# Mutating an antibody Fv against a polyketide synthase carrier domain

The target is the carrier domain of highly reducing polyketide synthase 19 from Pyricularia oryzae.

Target sequence (residues unprefixed): AVAAQALELVADKFSNLVLVPRDRLDLLRPLSDVGVDSMLAAEFRGWIYQQLKVNVPYLTMLASTTTLTMLSELIAGKL

Starting Fv (heavy chain H: and light chain L:, each numbered sequentially): VH: QVQLQESGAEVMKPGASVKISCKATGYTFTSDETEWMKQRPGGGLEYIGEILPIAGDTYYNEKFKGKATFTADTSSNTAYMQLSSLTSEDSAVYYCARIGIDGYYWGQGTTLTVSS VL: DIELTQSPATLSVTPGDSVSLSCRASQSIGSALHWYQQKSHEPPRLLIKYADELESGIPSRFSGSGSGTDFTLSINSVETEDFGMYFCGQDYDLPLTFGGGTKLEIK

Here is the predicted structure of the unmutated complex.
């Protein structure tokens, strides 16, 4: 439940940042494959910290294996 | 409790290579970054780069590309940094670190002396 | 790269004095600015994270303020154990960068 709530929140924000409708997001595709650059990563990390007080490290955000699902699980584990 | 234990001090000749280790305990090594820093005597801290062990993803500060190489051994929870083609400019204390919201942890430092 | 400029380079004070240390970023970094203390032959020790959040175990005489580009570390009533080097560091964007440091020394 915490992971699902975290996924909903971060996916909604990510949708707005990359301008991809929420229903077209692939929750299992690495964030780096969607074209997230350093500026978007910094903005997303900042928002996550502001909202949830979880510091997602920069390289973790842009790692070739990091998906929205994995990110949400990481965040939920730190709440 | 998070601990980062670095390998011991090294004395090396110019042109050699050295490999510094950083053994991690108390956190999930494979899914969290290990950062590397350099500090020359009386000087400030320089970020060399970092590694995320689960996928082997790395980032190198442009200043250290070609000088430093990061690897990790997930079976022993140990990160490694190799410094190549050593010069006197490489003489410094080298730290591994884990920098994040749940804590900011630094190894004890590894002193490298490069002399002829 | 995000440049952090610390000032002053050296502060000479008597125990009991209150001091402020400055760190200025070359671009906005929000609140992603952290303060460290470093004693001789020791690794850095985190004092303040995210500009104003005091780390557990750090005395309340330490405080931080600022956002964007201008940040301040304050020490109210300096104690003898506070002498040493102070660095700011940012993790807003890679590469991570640090200021050049402020040395707090006894007058």
């Amino acid at each position: 439940a915490v992971a699902a709530q975290a996924l909903e929140l971060v996916a909604d924000k990510f949708s707005n940042l990359v301008l991809v409708p929420r229903d077209r997001l692939d929750l299992l595709r690495p964030l780096s494959d969607v074209g997230v650059d350093s500026m978007l990563a910094a903005e997303f990390r900042g928002w996550i910290y502001q909202q949830l007080k979880v510091n997602v490290p920069y390289l973790t955000m842009l790692a070739s294996t990091t998906t929205l699902t994995m990110l949400s699980e990481l965040i939920a584990g730190k709440l | 409790q998070v601990q980062l234990q670095e390998s011991g001090a090294e004395v090396m000749k110019p042109g050699a290579s050295v490999k510094i280790s950083c053994k991690a305990t108390g956190y999930t090594f494979t899914s969290d970054e290990t950062e590397w820093m350099k500090q020359r005597p009386g000087g400030g801290l320089e970020y060399i780069g970092e590694i995320l062990p689960i996928a082997g993803d790395t980032y190198y500060n442009e200043k250290f590309k070609g000088k430093a190489t990061f690897t990790a051994d997930t079976s022993s929870n140990t990160a490694y940094m190799q410094l190549s083609s050593l010069t006197s400019e490489d003489s410094a204390v080298y730290y591994c670190a884990r920098i994040g919201i749940d804590g900011y942890y630094w190894g004890q430092g590894t002193t490298l002396t490069v002399s002829s | 790269d995000i440049e952090l400029t610390q000032s002053p380079a050296t502060l000479s004070v008597t125990p009991g004095d209150s001091v402020s240390l400055s760190c200025r970023a070359s671009q906005s970094i929000g609140s992603a600015l952290h303060w460290y203390q470093q004693k001789s032959h020791e690794p850095p020790r985190l004092l303040i994270k995210y500009a104003d959040e005091l780390e557990s175990g750090i005395p309340s005489r330490f405080s931080g303020s600022g956002s964007g580009t201008d940040f301040t570390l304050s020490i109210n009533s300096v104690e003898t154990e506070d002498f040493g080097m102070y660095f700011c560091g940012q993790d807003y964007d890679l590469p991570l960068t640090f200021g050049g440091g402020t040395k707090l020394e006894i007058k």

All structures and effects on binding here are computed predictions, not measurements.

## The heavy-chain loops and the rim of the interface

H:I51, in CDR-H2, only grazes L59. Does H:I51A weaken or strengthen association with the target?

It strengthens the predicted association, and this mutant becomes the current lead. Alanine also just grazes L59, while H:E33 loses its L59 packing and its hydrogen bond to the T60 backbone. These contacts do not explain the gain.

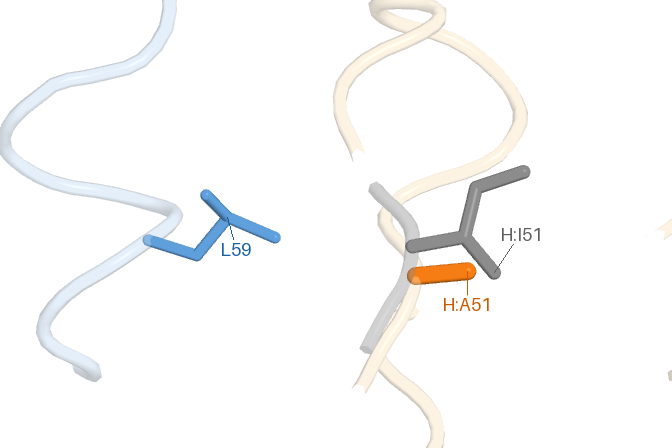
H:I51A beside L59, with the old side chain gray, the new one orange and target residues blue. Each close-up shows one of several predicted models, with close polar atoms joined by dashes; the text goes by what most predictions agree on, which may be fewer bonds.

H:I101, in CDR-H3, rests against V54, L74 and K78 and pairs backbones with N55; L:A32, in CDR-L1, has no stable contact. Is binding lost with H:I101W and L:A32Q?

No, predicted binding is gained, and both mutations carry forward. Tryptophan keeps those contacts and adds V56, P57 and T60, while glutamine brushes R45 and N55. H:E33 recovers its lost contacts, though salt bridges from H:D102 to K78 and L:D91 to R45 disappear. The broad ring plausibly covers this largely nonpolar patch better, but this mutant cannot separate the two mutations.

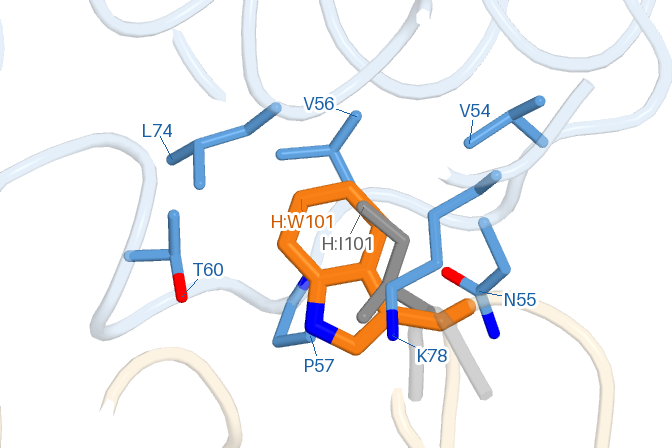
H:I101W among V54, N55, V56, P57, T60, L74 and K78.

## CDR-L3 and CDR-H3, around R45 and N55

In CDR-L3, the backbones of L:D91 and L:Y92 hydrogen-bond to R45; the aspartate also bonds to N55, and the tyrosine lies against A42. Do L:D91K and L:Y92Q hurt or help?

They hurt predicted binding greatly. Lysine keeps only the R45 bond, glutamine makes glancing contacts, and H:W101 and H:Y104 lose their N55 bonds. A positive charge near R45 may be partly responsible.

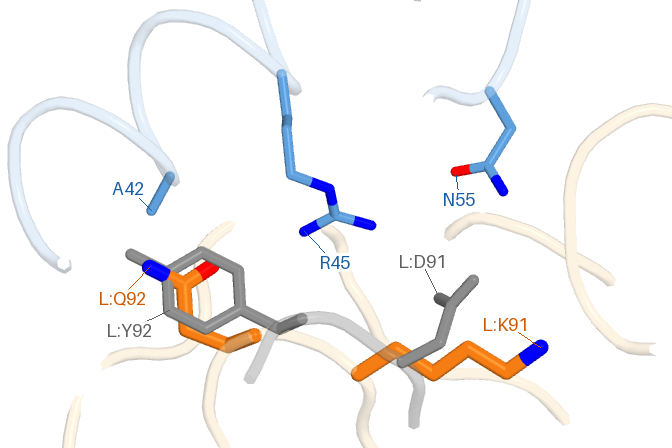
L:D91K and L:Y92Q near A42, R45 and N55.

H:D57, in CDR-H2, touches L59 and A63 and hydrogen-bonds to S64, while H:W101 covers the patch around P57. With H:D57L and H:W101I, would the binder hold on more firmly?

No, less firmly, by prediction. Leucine retains the packing but cannot bond to S64, and isoleucine contacts only L74 and K78. Either loss could matter.

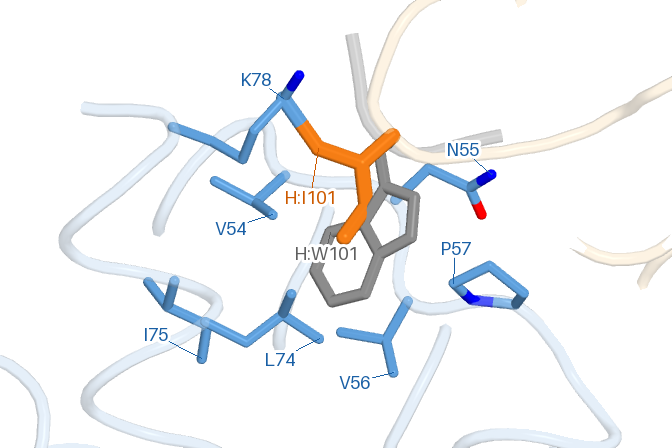
H:W101I with V54, N55, P57, L74 and K78.

H:W101 reaches across V56, P57 and T60, whereas L:Q32 only brushes R45 and N55. Does combining H:W101I with L:Q32D weaken or strengthen association?

It weakens the modelled association sharply. Isoleucine again meets only L74 and K78, and aspartate skims R45. The salt bridges to K78 and R45 return, apparently without making up for the lost packing and hydrogen bonds.

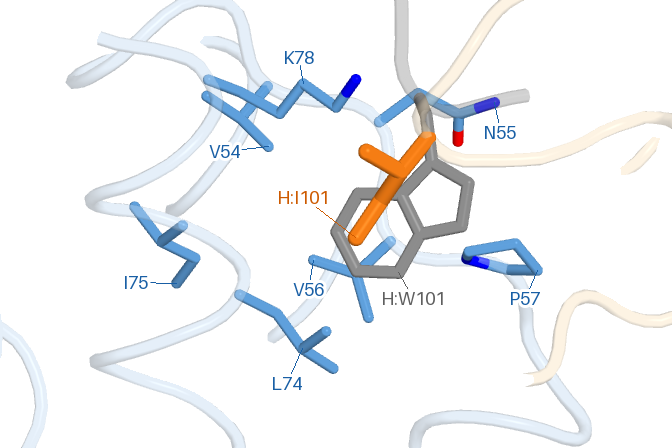
H:W101I facing V54, V56, P57, L74 and K78.

H:W101 also pairs its backbone with that of N55. Is binding lost with H:W101I alone?

Yes, predicted binding declines. Isoleucine keeps V54, L74 and K78 but gives up V56, P57, T60 and the backbone bond, suggesting that tryptophan's wider coverage matters. The steeper fall in the previous mutant implies an additional cost from L:Q32D.

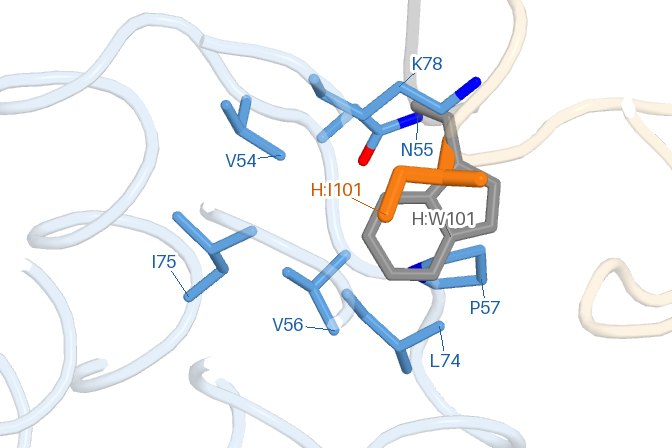
H:W101I beside V54, N55, V56, P57, L74 and K78.

## The heavy chain along P57 to S64

H:E33, in CDR-H1, lies against P57 and L59 and hydrogen-bonds to the side chain and backbone of T60; H:D57 bonds similarly to S64. Do H:E33M and H:D57A hurt or help?

They hurt computed binding severely. Methionine still meets P57 and L59, and alanine meets L59, but the hydrogen bonds vanish. Nonpolar contact alone seems a poor substitute for carboxylates that accept bonds from hydroxyl and backbone groups.

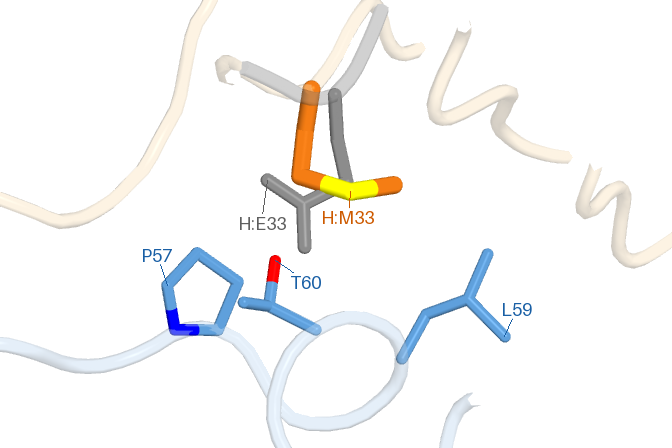
H:E33M against P57, L59 and T60.

H:P53, in CDR-H2, makes no lasting target contact, while H:W101 spans the nonpolar patch. With H:P53L and H:W101I, would the binder hold on more firmly?

No, it is predicted to hold about as firmly as before, and the current lead stays. Leucine makes no lasting contact either, yet isoleucine now reaches V56 and P57 and keeps the N55 backbone bond. H:P53L appears to offset the smaller side chain indirectly, perhaps by changing how the loops sit.

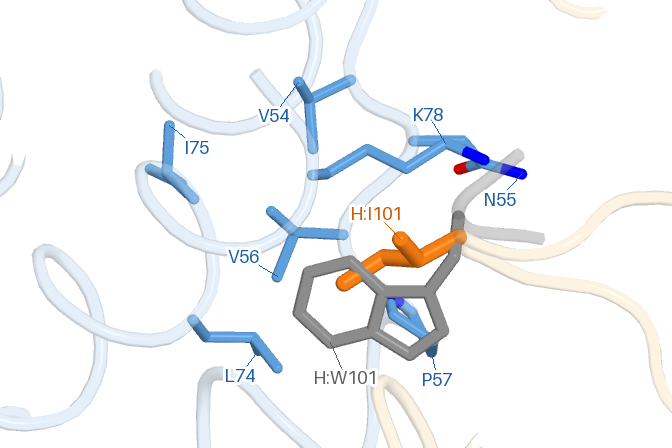
H:W101I near V54, N55, V56, P57 and L74.

## The loops facing Y49 and N55

L:E53, in CDR-L2, touches and hydrogen-bonds to Y49 and forms a salt bridge with K53; L:D91 bonds to R45 and N55. Do L:E53Q and L:D91N weaken or strengthen association?

They weaken it greatly in the prediction. The new residues keep the Y49 and R45 hydrogen bonds, but lose the salt bridge, the Y49 packing and the N55 bond. Since side-chain shape hardly changes, negative charge probably matters at one or both sites.

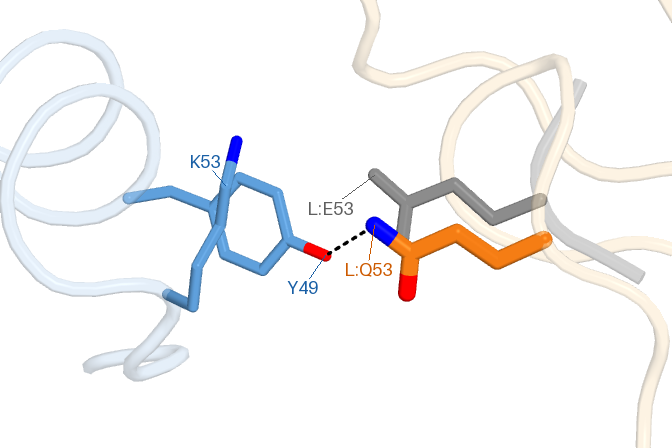
L:E53Q beside Y49 and K53.

H:G100, in CDR-H3, skims N55 and P57, and L:D91 hydrogen-bonds to N55. Is binding lost with H:G100S and L:D91G?

Yes, modelled binding declines. Serine settles against P57 and glycine keeps the backbone bond to R45, but N55 loses its bonds to L:D91 and H:Y104. Those losses may outweigh the added packing.

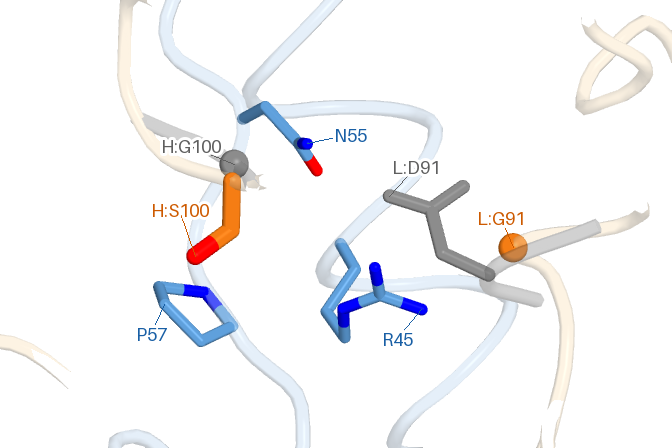
H:G100S and L:D91G with R45, N55 and P57.

H:I99, in CDR-H3, grazes P57, while L:Y50, in CDR-L2, leans on Y49 and N55 and hydrogen-bonds to the latter. Do H:I99T and L:Y50H hurt or help?

They help predicted binding, and both join the current lead. Threonine has no stable contact, and histidine preserves the packing without the hydrogen bond. H:Y104 also releases N55, while H:D102 now touches and bonds to it. The smaller residues may allow this rearrangement, though neither can be credited alone.

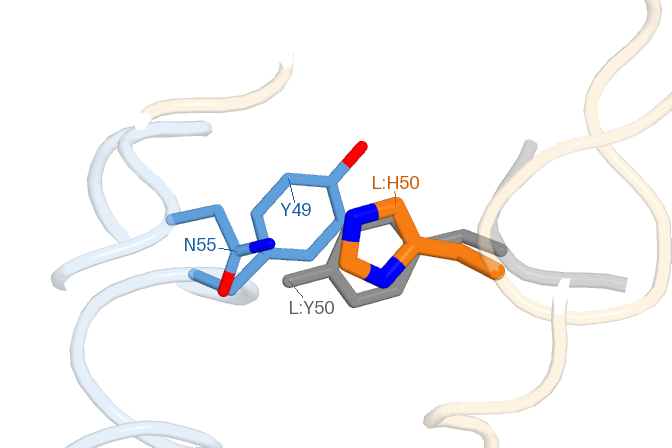
L:Y50H against Y49 and N55.

## CDR-L3 and CDR-H1 on the flanks

L:Y92 rests on A42 and bonds through its backbone to R45, and L:L94 lies against Y58. With L:Y92R and L:L94A, would the binder hold on more firmly?

No, a looser hold is predicted. Both positions keep their partners, but H:D102 leaves N55, and H:E33 trades its T60 side-chain bond for bonds to the Y58 and L59 backbones. Positive charge near R45 or thinner cover over Y58 could contribute.

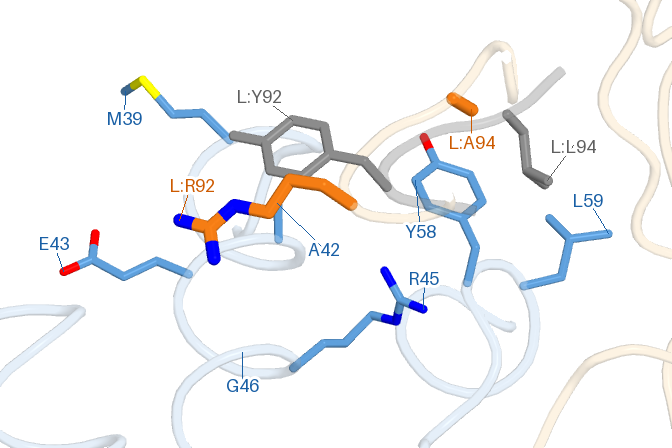
L:Y92R and L:L94A near A42, R45 and Y58.

H:S31, in CDR-H1, only just reaches L74. Does H:S31D weaken or strengthen association?

It does neither in the prediction, and is not kept. Aspartate makes no lasting contact, so this peripheral position probably contributes little.

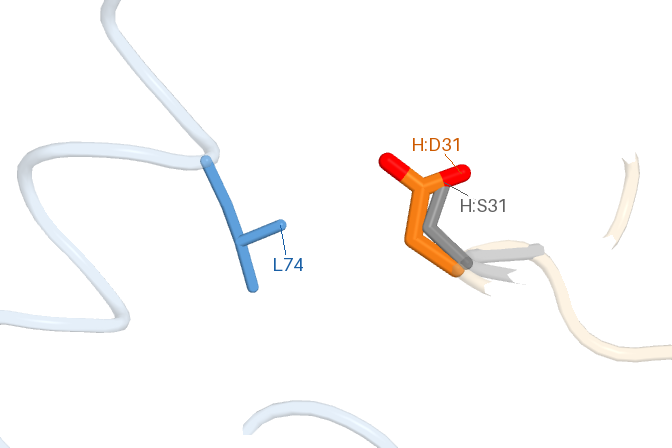
H:S31D near L74.

## CDR-H3 and the surrounding loops

H:G100 skims N55 and P57, and H:D102 touches and hydrogen-bonds to N55. Is binding lost with H:G100D and H:D102T?

Yes, computed binding declines. The new aspartate merely brushes K78, and threonine brushes K53. H:R98 no longer sits near the like-charged K78, but that relief apparently cannot repay the lost N55 contact.

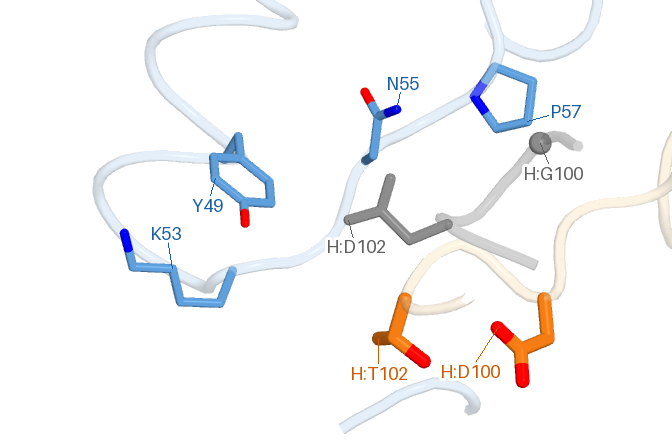
H:G100D and H:D102T with Y49, K53, N55 and P57.

H:D102 engages N55, and L:Y92 covers A42. Do H:D102P and L:Y92G hurt or help?

They hurt predicted binding. Proline lies against K78 instead of N55, and glycine keeps the R45 backbone bond but loses A42. Either missing contact, or altered loop flexibility, could be responsible.

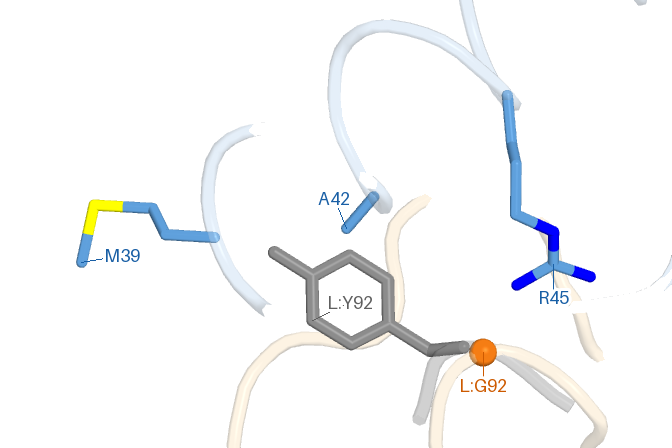
L:Y92G beside M39, A42 and R45.

H:E33 meets P57 and L59 and bonds to T60, while L:Q32 brushes R45 and N55. With H:E33R and L:Q32K, would the binder hold on more firmly?

No, it is expected to hold far less firmly. The binder cannot be placed reliably, so its new contacts are unknown. Arginine cannot accept glutamate's hydrogen bonds and lysine might repel R45, but both explanations are tentative.

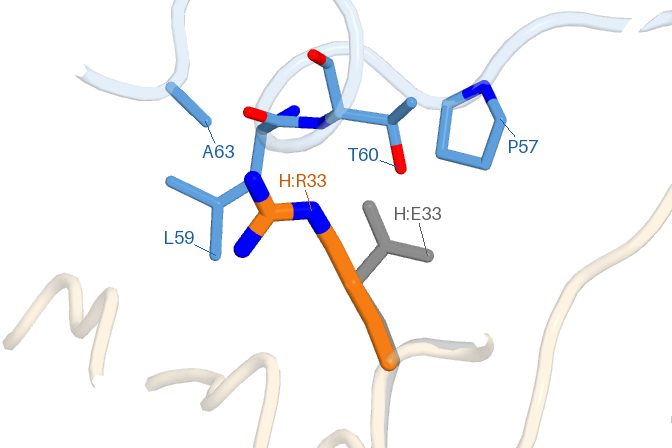
H:E33R overlaid on the current lead's pose, with P57, L59, T60 and A63.

H:G100 lightly touches N55 and P57, and H:D102 bonds to N55. Do H:G100V and H:D102N weaken or strengthen association?

They weaken the predicted association. Valine rests on P57, and asparagine bonds to the K53 backbone instead of N55. Added bulk or lost charge may shift the loop.

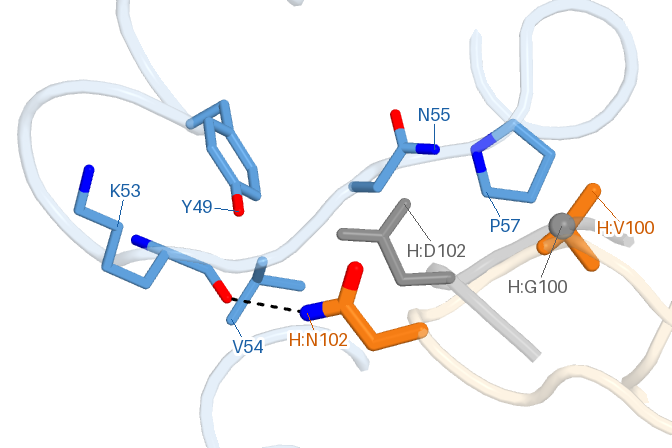
H:G100V and H:D102N near K53, V54, N55 and P57.

## The whole interface

The best design carries H:I51A, H:I99T, H:I101W, L:A32Q and L:Y50H. It is predicted to bind far better than the starting Fv, with a confidently modelled interface.

Its sequence: VH: QVQLQESGAEVMKPGASVKISCKATGYTFTSDETEWMKQRPGGGLEYIGEALPIAGDTYYNEKFKGKATFTADTSSNTAYMQLSSLTSEDSAVYYCARTGWDGYYWGQGTTLTVSS VL: DIELTQSPATLSVTPGDSVSLSCRASQSIGSQLHWYQQKSHEPPRLLIKHADELESGIPSRFSGSGSGTDFTLSINSVETEDFGMYFCGQDYDLPLTFGGGTKLEIK

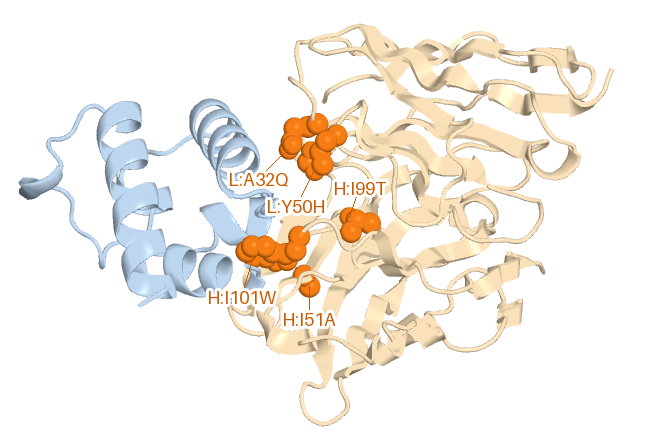
The final complex, with the target pale blue, the binder pale orange and side chains that differ from the start as orange spheres.

What does this target want from a binder?

The predictions favor a broad aromatic side chain at H:101, covering V54, V56, P57, T60, L74 and K78 while its backbone pairs with N55. Isoleucine matches it only alongside H:P53L.

Around that patch, they favor acidic residues with specific partners: H:E33 with T60, H:D57 with S64, H:D102 with N55, L:E53 with Y49 and K53, and L:D91 with R45 and N55. Ring or nonpolar side chains complete the surface, with L:H50 on Y49, L:Y92 on A42 and L:L94 on Y58. Alanine suits H:51, and glycine appears to suit H:100. Most of this evidence comes from paired mutations, so individual contributions remain uncertain.

The predictions disfavor stripping away those acids, adding positive charge near R45 or T60, and trading hydrogen bonds for packing alone. Extra negative charge is no general remedy, since aspartate adds nothing at H:31 and appears costly at L:32.